Researcher: A tyrosine on a helix, with hydrophobic strand residues nearby, marks this site on a bacterial acylneuraminate cytidylyltransferase. The target sequence is MGSNRLPGKVLKSIGDRPLLAHVLDRLKKLYHPATVVVATSTEPADDQIEKFCKERGETCFRGSELNVLDRYYRAAVQYGMDPVVRLTADNPFVDVNELDRLLVLRTQAGAEYAHSFPSLPVGVGAEVFTFRALETSHREGHESHHLEHVNEFIQENPQRFPTSVLEVSPNKNRPEVRLTVDTLEDYRRACFVAENATFPVSTQEAIRLCSQFA

The starting minibinder, 73 residues long, is MKDYASMSIRELAEEYARLWEEYKGQPPGIIIDDDGESAGSSRRAGREGKRQSAEAGDAFVEVRDLLIERLAQ

Computed backbone of the complex, before any changes:
């Protein structure tokens, strides 16, 4: 299970909708046509995530709790995904404009892996890898951290997987700002941001609101 | 660098189609997992990649946003 999973967390609300809904609803603004799948475990605690997806008409895939790499690989095979974007539901403020730019960068650069993590606030960026990178990881990644963290075999082998890192405009380049939801303080900050903006809040406005929360 | 703000809706649509055709790639699959943040990934990833401006991505988003704005009026 990404070892620190709290299944009910992603269904907890900020503003007028659950964390998972924030991500799903933001993705409706993505310009690249995409197959979107919520991937969760087969454990009974995650039945509520599948139920949530069904009630919204969203696709849900269920796989191994502990082998996250296998869950990703099997979802990508079942839905014919190449490339694969990884998002997590504890990141309700993901920037889909920057995700569109990231996807263009990967194609432009011919990269096997691309991400925006060092350029954007925590929880705002994304990553994309080719199916070949995922399949190679699934075949060759044998360490426990490779199984648990889908991207670590790729990140550890940059000579095998040409990698691009998206640069963003200075007004979004605030990697010290925290917009992910893990702790109670994170949750309170996310509530403040969601309650003081019209959905979907822009990254620039979310950064501004974070400065007011403290 | 083109001045998209001065383009007509038709010119923006043509430029959009050109950028899309050049850079479209395969439609992505998006997997949203409920496993939580990957703080280690973020730090590790920051050390390993070539930092690049995405001029085509900038143009693509700018042209799209202008089209949406003008068509919504």
């Amino acid at each position: 299970m990404g070892s620190n999973r709290l299944p009910g967390k992603v269904l907890k609300s900020i503003g007028d909708r659950p964390l998972l809904a924030h991500v799903l609803d933001r993705l409706k603004k993505l310009y690249h046509p995409a197959t979107v799948v919520v991937a969760t475990s087969t454990e009974p605690a995650d039945d509520q995530i599948e139920k949530f997806c069904k009630e919204r008409g969203e696709t849900c895939f269920r796989g191994s709790e502990l082998n996250v790499l296998d869950r990703y690989y099997r979802a990508a095979v079942q839905y014919g995904m190449d490339p694969v974007v990884r998002l997590t539901a504890d990141n309700p403020f993901v920037d889909v404009n920057e995700l569109d730019r990231l996807l263009v960068l990967r194609t432009q650069a011919g990269a096997e892996y691309a991400h925006s993590f060092p350029s954007l606030p925590v929880g705002v960026g994304a990553e994309v890898f080719t199916f070949r990178a995922l399949e190679t990881s699934h075949r060759e990644g044998h360490e426990s951290h490779h199984l648990e963290h889908v991207n670590e075999f790729i990140q550890e082998n940059p000579q095998r997987f040409p990698t691009s890192v998206l640069e963003v405009s200075p007004n979004k380049n605030r990697p010290e700002v925290r917009l992910t939801v893990d702790t109670l303080e994170d949750y309170r900050r996310a509530c403040f941001v969601a309650e003081n903006a019209t959905f979907p809040v822009s990254t620039q406005e979310a950064i501004r609101l974070c400065s007011q929360f403290a | 660098m083109k001045d998209y703000a001065s383009m007509s809706i038709r010119e923006l649509a043509e430029e959009y189609a050109r950028l899309w055709e050049e850079y479209k790639g395969q439609p992505p699959g998006i997997i949203i997992d409920d496993d939580g943040e990957s703080a280690g990934s973020s730090r590790r990833a920051g050390r390993e990649g070539k930092r690049q401006s995405a001029e085509a991505g900038d143009a693509f988003v700018e042209v799209r946003d202008l089209l949406i704005e003008r068509l919504a009026q």

How do they fit together?

Modeller: All structures and binding effects here are computed, not measured in a laboratory. The binder's first strand pairs with two target strands, and its Asp33 hydrogen-bonds to that tyrosine, target Tyr72. A second strand pairs around target Val165, while the first and third helices lie against target Tyr31 and Val104 or nearby Arg101.

Researcher: Each mutant is made from the current lead, initially this design. What is the predicted net effect of K24L+P28Y+I31M?

Modeller: A net gain in predicted binding, so this becomes the current lead. In the first helix, Lys24 only grazes target His32, whereas leucine packs against target Leu103 and Val104. On the first strand, Tyr28 adds a hydrogen bond to target His32, and Met31 reaches target Ala75 and Ala76. Better hydrophobic coverage probably helps, though the credit is shared.

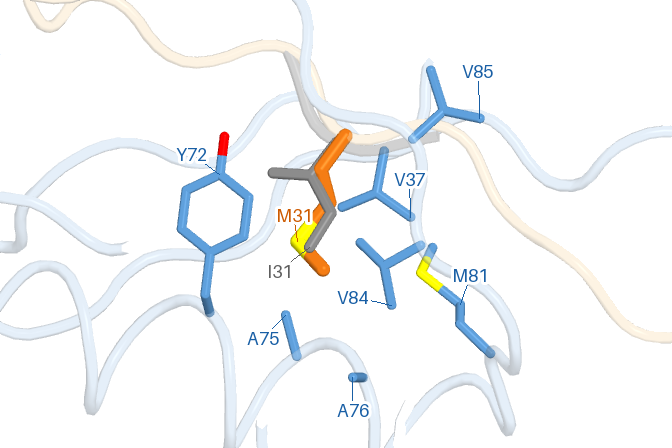
I31M near target Tyr72, Ala75 and Ala76, with the old side chain gray, the new one orange and target residues blue. Dashes in these pictures mark polar contacts in a single prediction; a bond that most other predictions lack is treated as absent in the text.

Researcher: True or false: Y23M+A45P+G49H strengthens predicted binding.

Modeller: False; it gets weaker. In the first helix, methionine keeps Tyr23's contact with target Val104 but loses Thr107 and Gln108. Pro45, in the second helix, gives up a backbone hydrogen bond to target His115. Loop residue His49 settles against target Thr163, apparently too little to compensate.

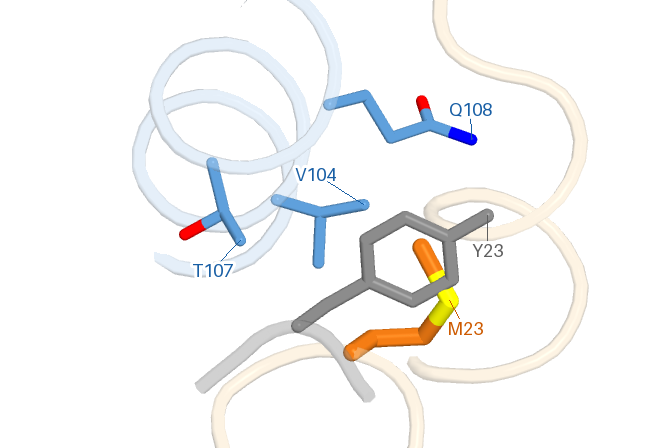
Y23M with target Val104, Thr107 and Gln108.

Researcher: Is D34N+A54V+G57A expected to bind less well than the current lead?

Modeller: Yes, less well by prediction. Just past the first strand, neutral Asn34 hydrogen-bonds to target Asp46 but forfeits the salt bridge to target Arg5. Val54 in a loop and Ala57 in the third helix add packing on the target helix carrying Arg101 and Leu105. No single culprit stands out.

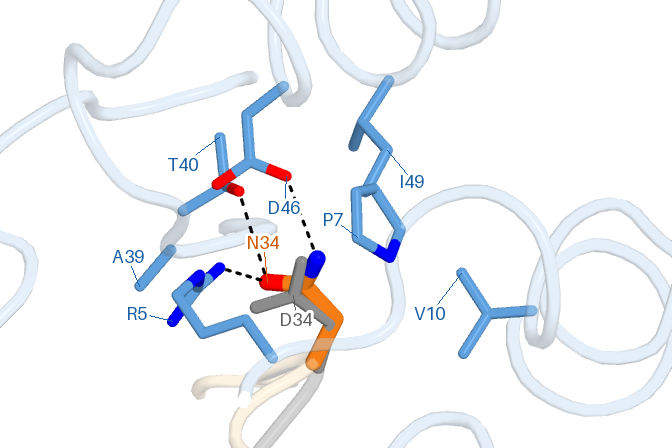
D34N with target Arg5, Thr40 and Asp46.

Researcher: Does G25S+P27E+G57F strengthen modelled binding?

Modeller: Yes, the model has it stronger, and all three substitutions join the current lead. Gly57 hardly reaches the target, while phenylalanine lies against target Asp100, Arg101 and Val104, plausibly covering their nonpolar portions. In the loop before the first strand, Ser25 makes no lasting contact and Glu27 keeps proline's backbone bond to target Asp82.

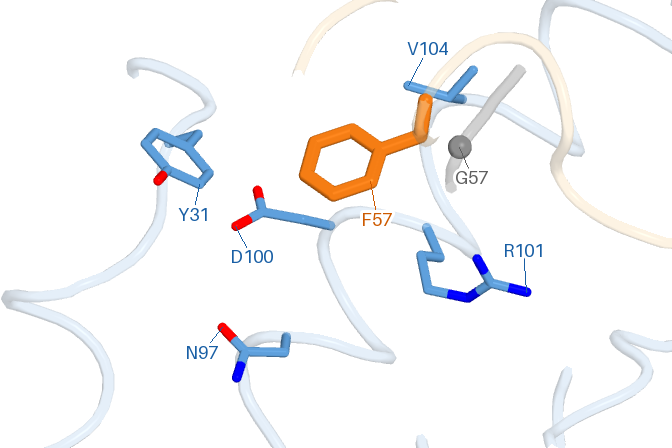
G57F with target Asp100, Arg101 and Val104.

Researcher: Summarise the predicted consequence of R51G+A54L+A56I.

Modeller: Essentially unaltered binding is predicted, so the current lead stays. Glycine removes the second strand's Arg51 packing on target Pro118, Val165 and Glu167. Leu54 touches target Arg101 as alanine does, and Ile56 in the third helix trades target Gln108 for Val104. The lost contacts may be dispensable or offset.

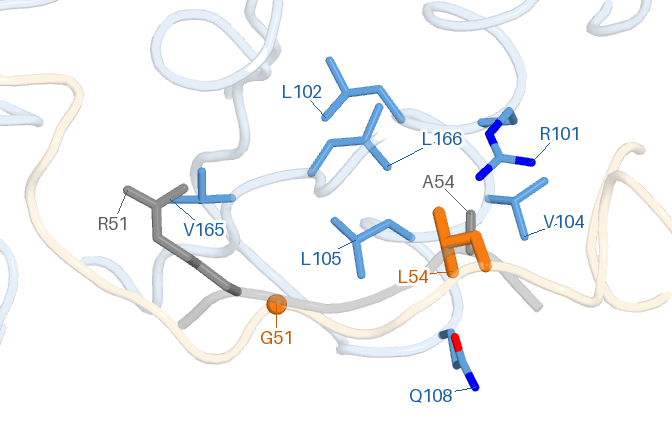
A54L and R51G near target Arg101, Leu105 and Val165.

Researcher: What net effect is computed for M31F+G49A+A56Y?

Modeller: A large predicted loss, with no reliable placement of the binder to inspect. Met31 fits among target Tyr72, Ala75, Met81 and Val84, where a rigid ring might be too bulky. But Ala49 and Tyr56 arrive with it, so that is conjecture.

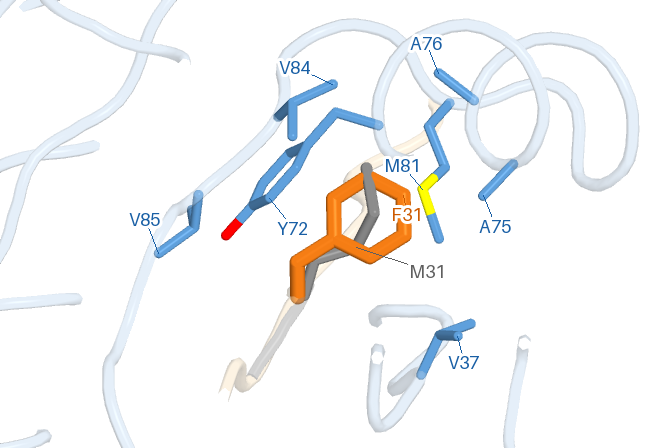
M31F with target Tyr72, Ala75, Met81 and Val84.

Researcher: True or false: R51Q+Q52P+D58E improves computed binding.

Modeller: False; the prediction is essentially unchanged. Gln51 swaps arginine's packing for a hydrogen bond to target Val165. Pro52 loses glutamine's backbone pairing but packs on target Leu105 and Ala109. In the third helix, Glu58 preserves the salt bridge to target Arg101. This end of the second strand seems forgiving.

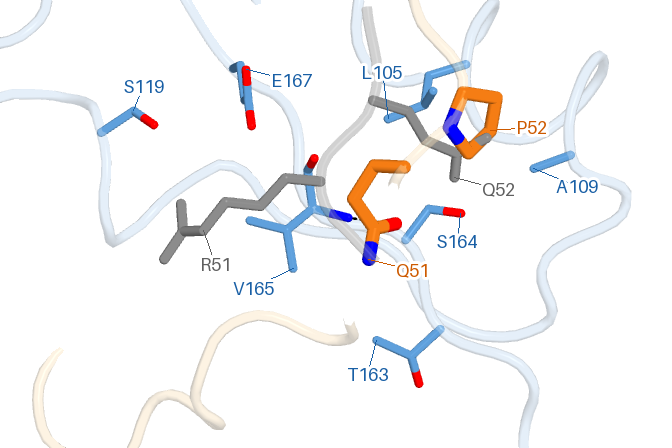
Q52P and R51Q near target Leu105, Val165 and Glu167.

Researcher: Does K50R bind less well in the model?

Modeller: No, it is predicted to bind about as well. Both residues pair the second strand with target Thr163 and Val165 through the backbone, which probably makes the choice of basic side chain immaterial.

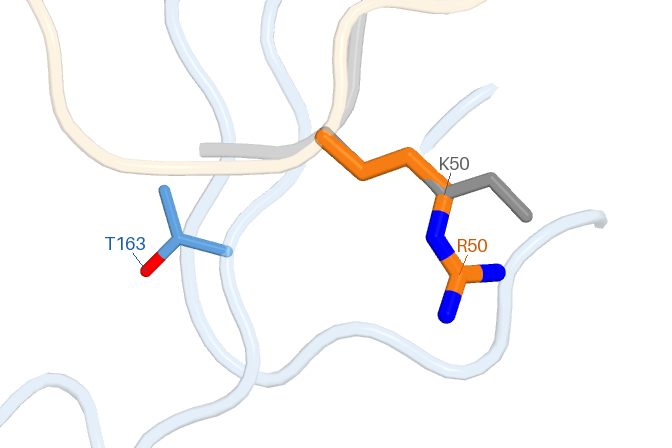
K50R beside target Thr163.

Researcher: Is S53R predicted to strengthen binding?

Modeller: No, predicted binding gets much weaker and the binder shifts position. Loop residue Ser53 has a backbone hydrogen bond to target Gln108. Arginine instead bonds to the backbone of target Asp82 and sits near the like-charged target Arg106, while binder Tyr23 leaves target Val104 and Gln108. Its size or charge may disturb the original fit.

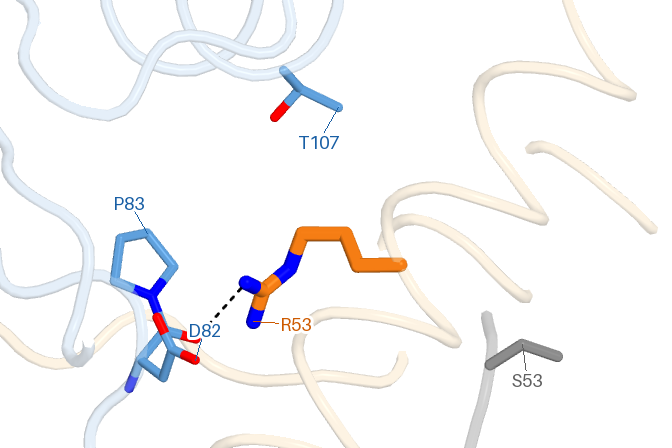
S53R in superposition, with target Asp82, Pro83 and Thr107.

Researcher: Sum up the modelled consequence of G29A+I30V+D58K.

Modeller: Greatly reduced binding is predicted, and the complex is too uncertain to read contacts from. Alanine might crowd the strand pairing of Gly29, and valine shortens Ile30, which packs on target Leu27, Val36 and Leu87. Lys58 turns the partner of target Arg101 into a like charge. Any of these could be responsible.

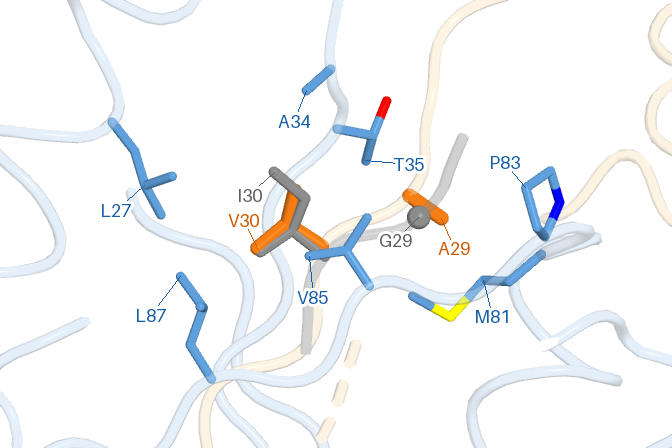
I30V and G29A with target Leu27, Val85 and Leu87.

Researcher: What is the expected net effect of A54W?

Modeller: No clear net effect is predicted. Tryptophan exchanges alanine's contact with target Arg101 for Val104, Leu105 and Gln108. Elsewhere binder Gln26 loses its hydrogen bond to target Arg106, so gains and losses may cancel.

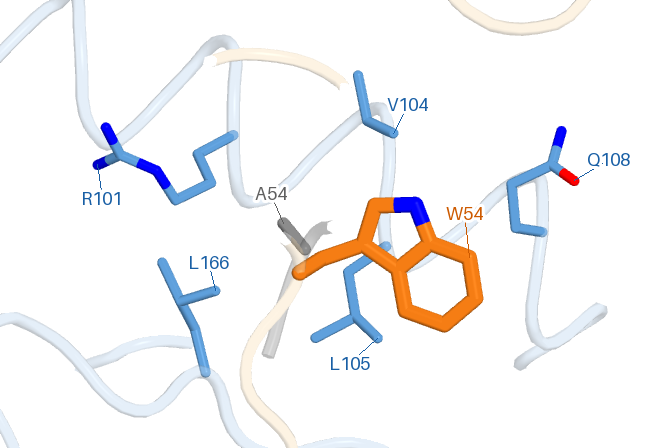
A54W with target Val104, Leu105 and Gln108.

Researcher: True or false: A54L alone strengthens predicted binding.

Modeller: False; it weakens. Leucine adds packing on target Val104 and Leu105, while binder Ser53 loses its backbone bond to target Gln108. Bulk alone cannot explain this, since tryptophan is tolerated, as is leucine alongside R51G+A56I.

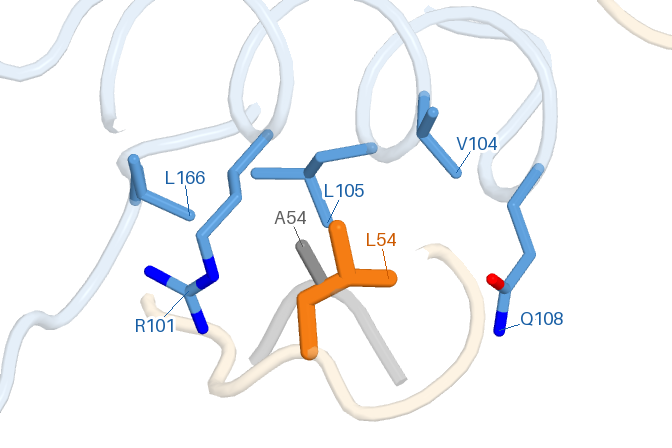
A54L with target Arg101, Val104 and Leu105.

Researcher: Is F57V expected to bind less well than the current lead?

Modeller: Yes, far less well by prediction, with no dependable binding arrangement. Valine presumably cannot span target Asp100, Arg101 and Val104 as the ring does, and its branching suits a helix poorly. This lone substitution suggests that the current lead relies on Phe57.

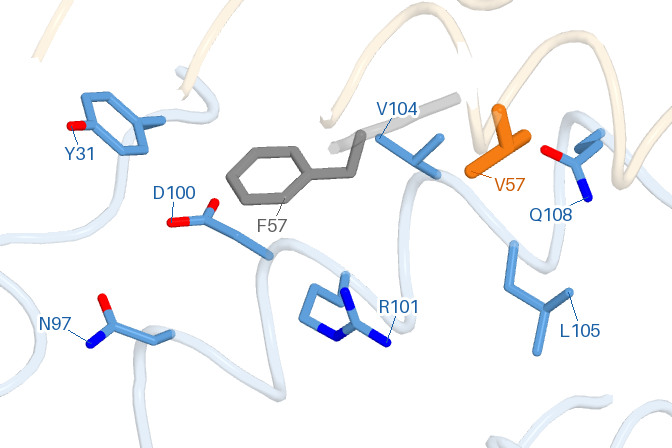
F57V in superposition, with target Asp100, Arg101 and Val104.

Researcher: Does Y28L+G49V+F57T strengthen computed binding?

Modeller: No, it is computed to be much weaker. Leu28 retains tyrosine's contacts, including target His32 and Leu103. Val49 packs on target Val165, but neighbouring binder Lys50 loses its strand pairing. Thr57 no longer reaches target Asp100. Losing the ring probably contributes, as with F57V.

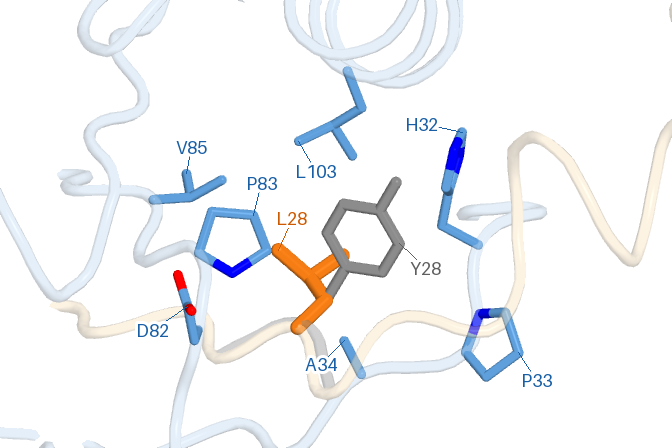
Y28L with target His32, Pro83 and Leu103.

Researcher: Summarise the prediction for L24T+M31I+D34A.

Modeller: Reduced predicted binding. Leu24 rests on target Tyr31 and His32 in the current lead, whereas threonine meets only Pro33. Ile31 falls short of target Ala75 and Ala76, and Ala34 loses the side-chain bonds to target Arg5 and Thr40. Each shorter side chain could bear some blame.

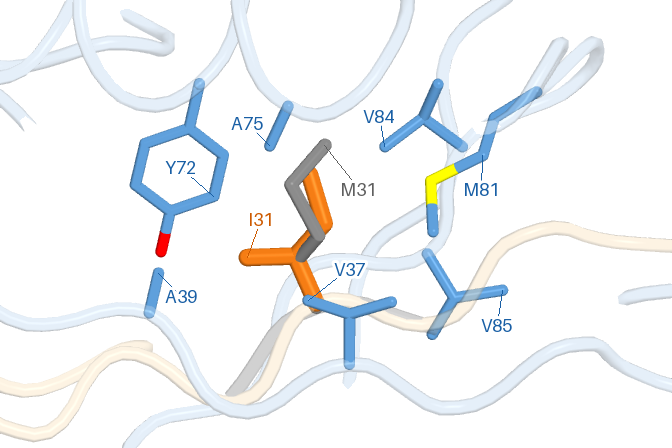
M31I with target Tyr72, Ala75 and Met81.

Researcher: What net effect does the model give for D33E?

Modeller: Essentially none is predicted. Glutamate keeps the hydrogen bond to target Tyr72, the salt bridge to target Arg86 and the strand pairing, adding some packing on Arg86 and Thr88. Either acid appears to serve.

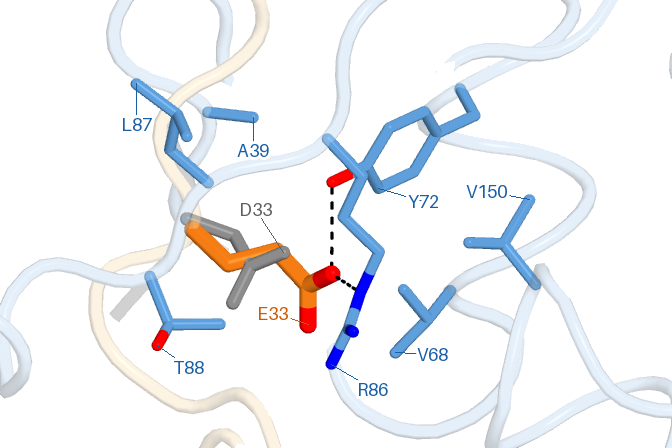
D33E with target Tyr72, Arg86 and Thr88.

Researcher: True or false: L24S improves modelled binding.

Modeller: False; predicted binding falls sharply. Serine abandons target Tyr31 and His32 and just brushes Pro33, while binder Trp20 and Tyr23 also lose packing. A sizeable hydrophobic residue here probably seats the first helix, consistent with the lysine and threonine versions.

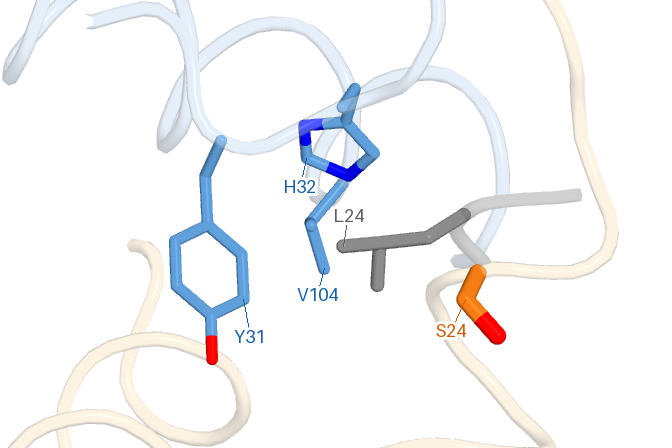
L24S with target Tyr31, His32 and Val104.

Researcher: Is D34E predicted to bind less well than the current lead?

Modeller: No, it is predicted to bind better and becomes the current lead. Glutamate keeps the contacts with target Val10 and Thr40, yet loses the Arg5 salt bridge and Ile49 packing, and remains near the like-charged Asp46. Binder Leu24 regains target Val104, but the contacts do not clearly explain the gain.

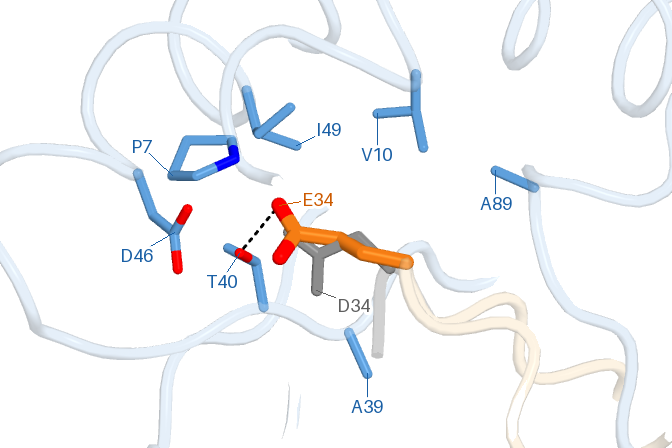
D34E with target Val10, Thr40 and Asp46.

Researcher: Which design is best overall?

Modeller: The one carrying K24L+G25S+P27E+P28Y+I31M+D34E+G57F, with a confidently modelled interface and far better predicted binding than the start. Its sequence is MKDYASMSIRELAEEYARLWEEYLSQEYGIMIDEDGESAGSSRRAGREGKRQSAEAFDAFVEVRDLLIERLAQ

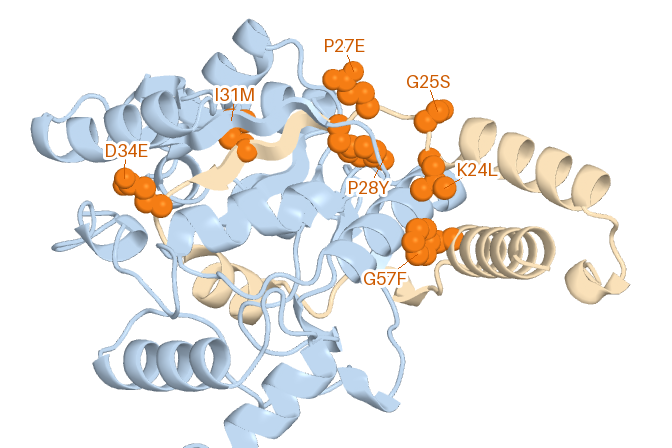
The final complex, with the target pale blue, the binder pale orange and side chains that differ from the start as orange spheres.

Researcher: What does this target want from a binder?

Modeller: The predictions favor a central strand paired on both sides, with Tyr28 and Gly29 leading into hydrophobic Ile30, Met31 and Ile32, though none of these is tested alone. They favor an acid at binder position 33 for target Tyr72 and Arg86, and glutamate over aspartate at 34. On the helices, they favor hydrophobic Leu24 against target His32 and Val104, and aromatic Phe57 across Asp100, Arg101 and Val104.

The second strand tolerates several substitutions at 50 to 52, and enlarging Ala54 brings no predicted benefit. Avoid serine at 24, small branched residues at 57 and arginine at 53. Phenylalanine at 31, lysine at 58 and replacements for Gly49 are also suspect, but only from combined substitutions.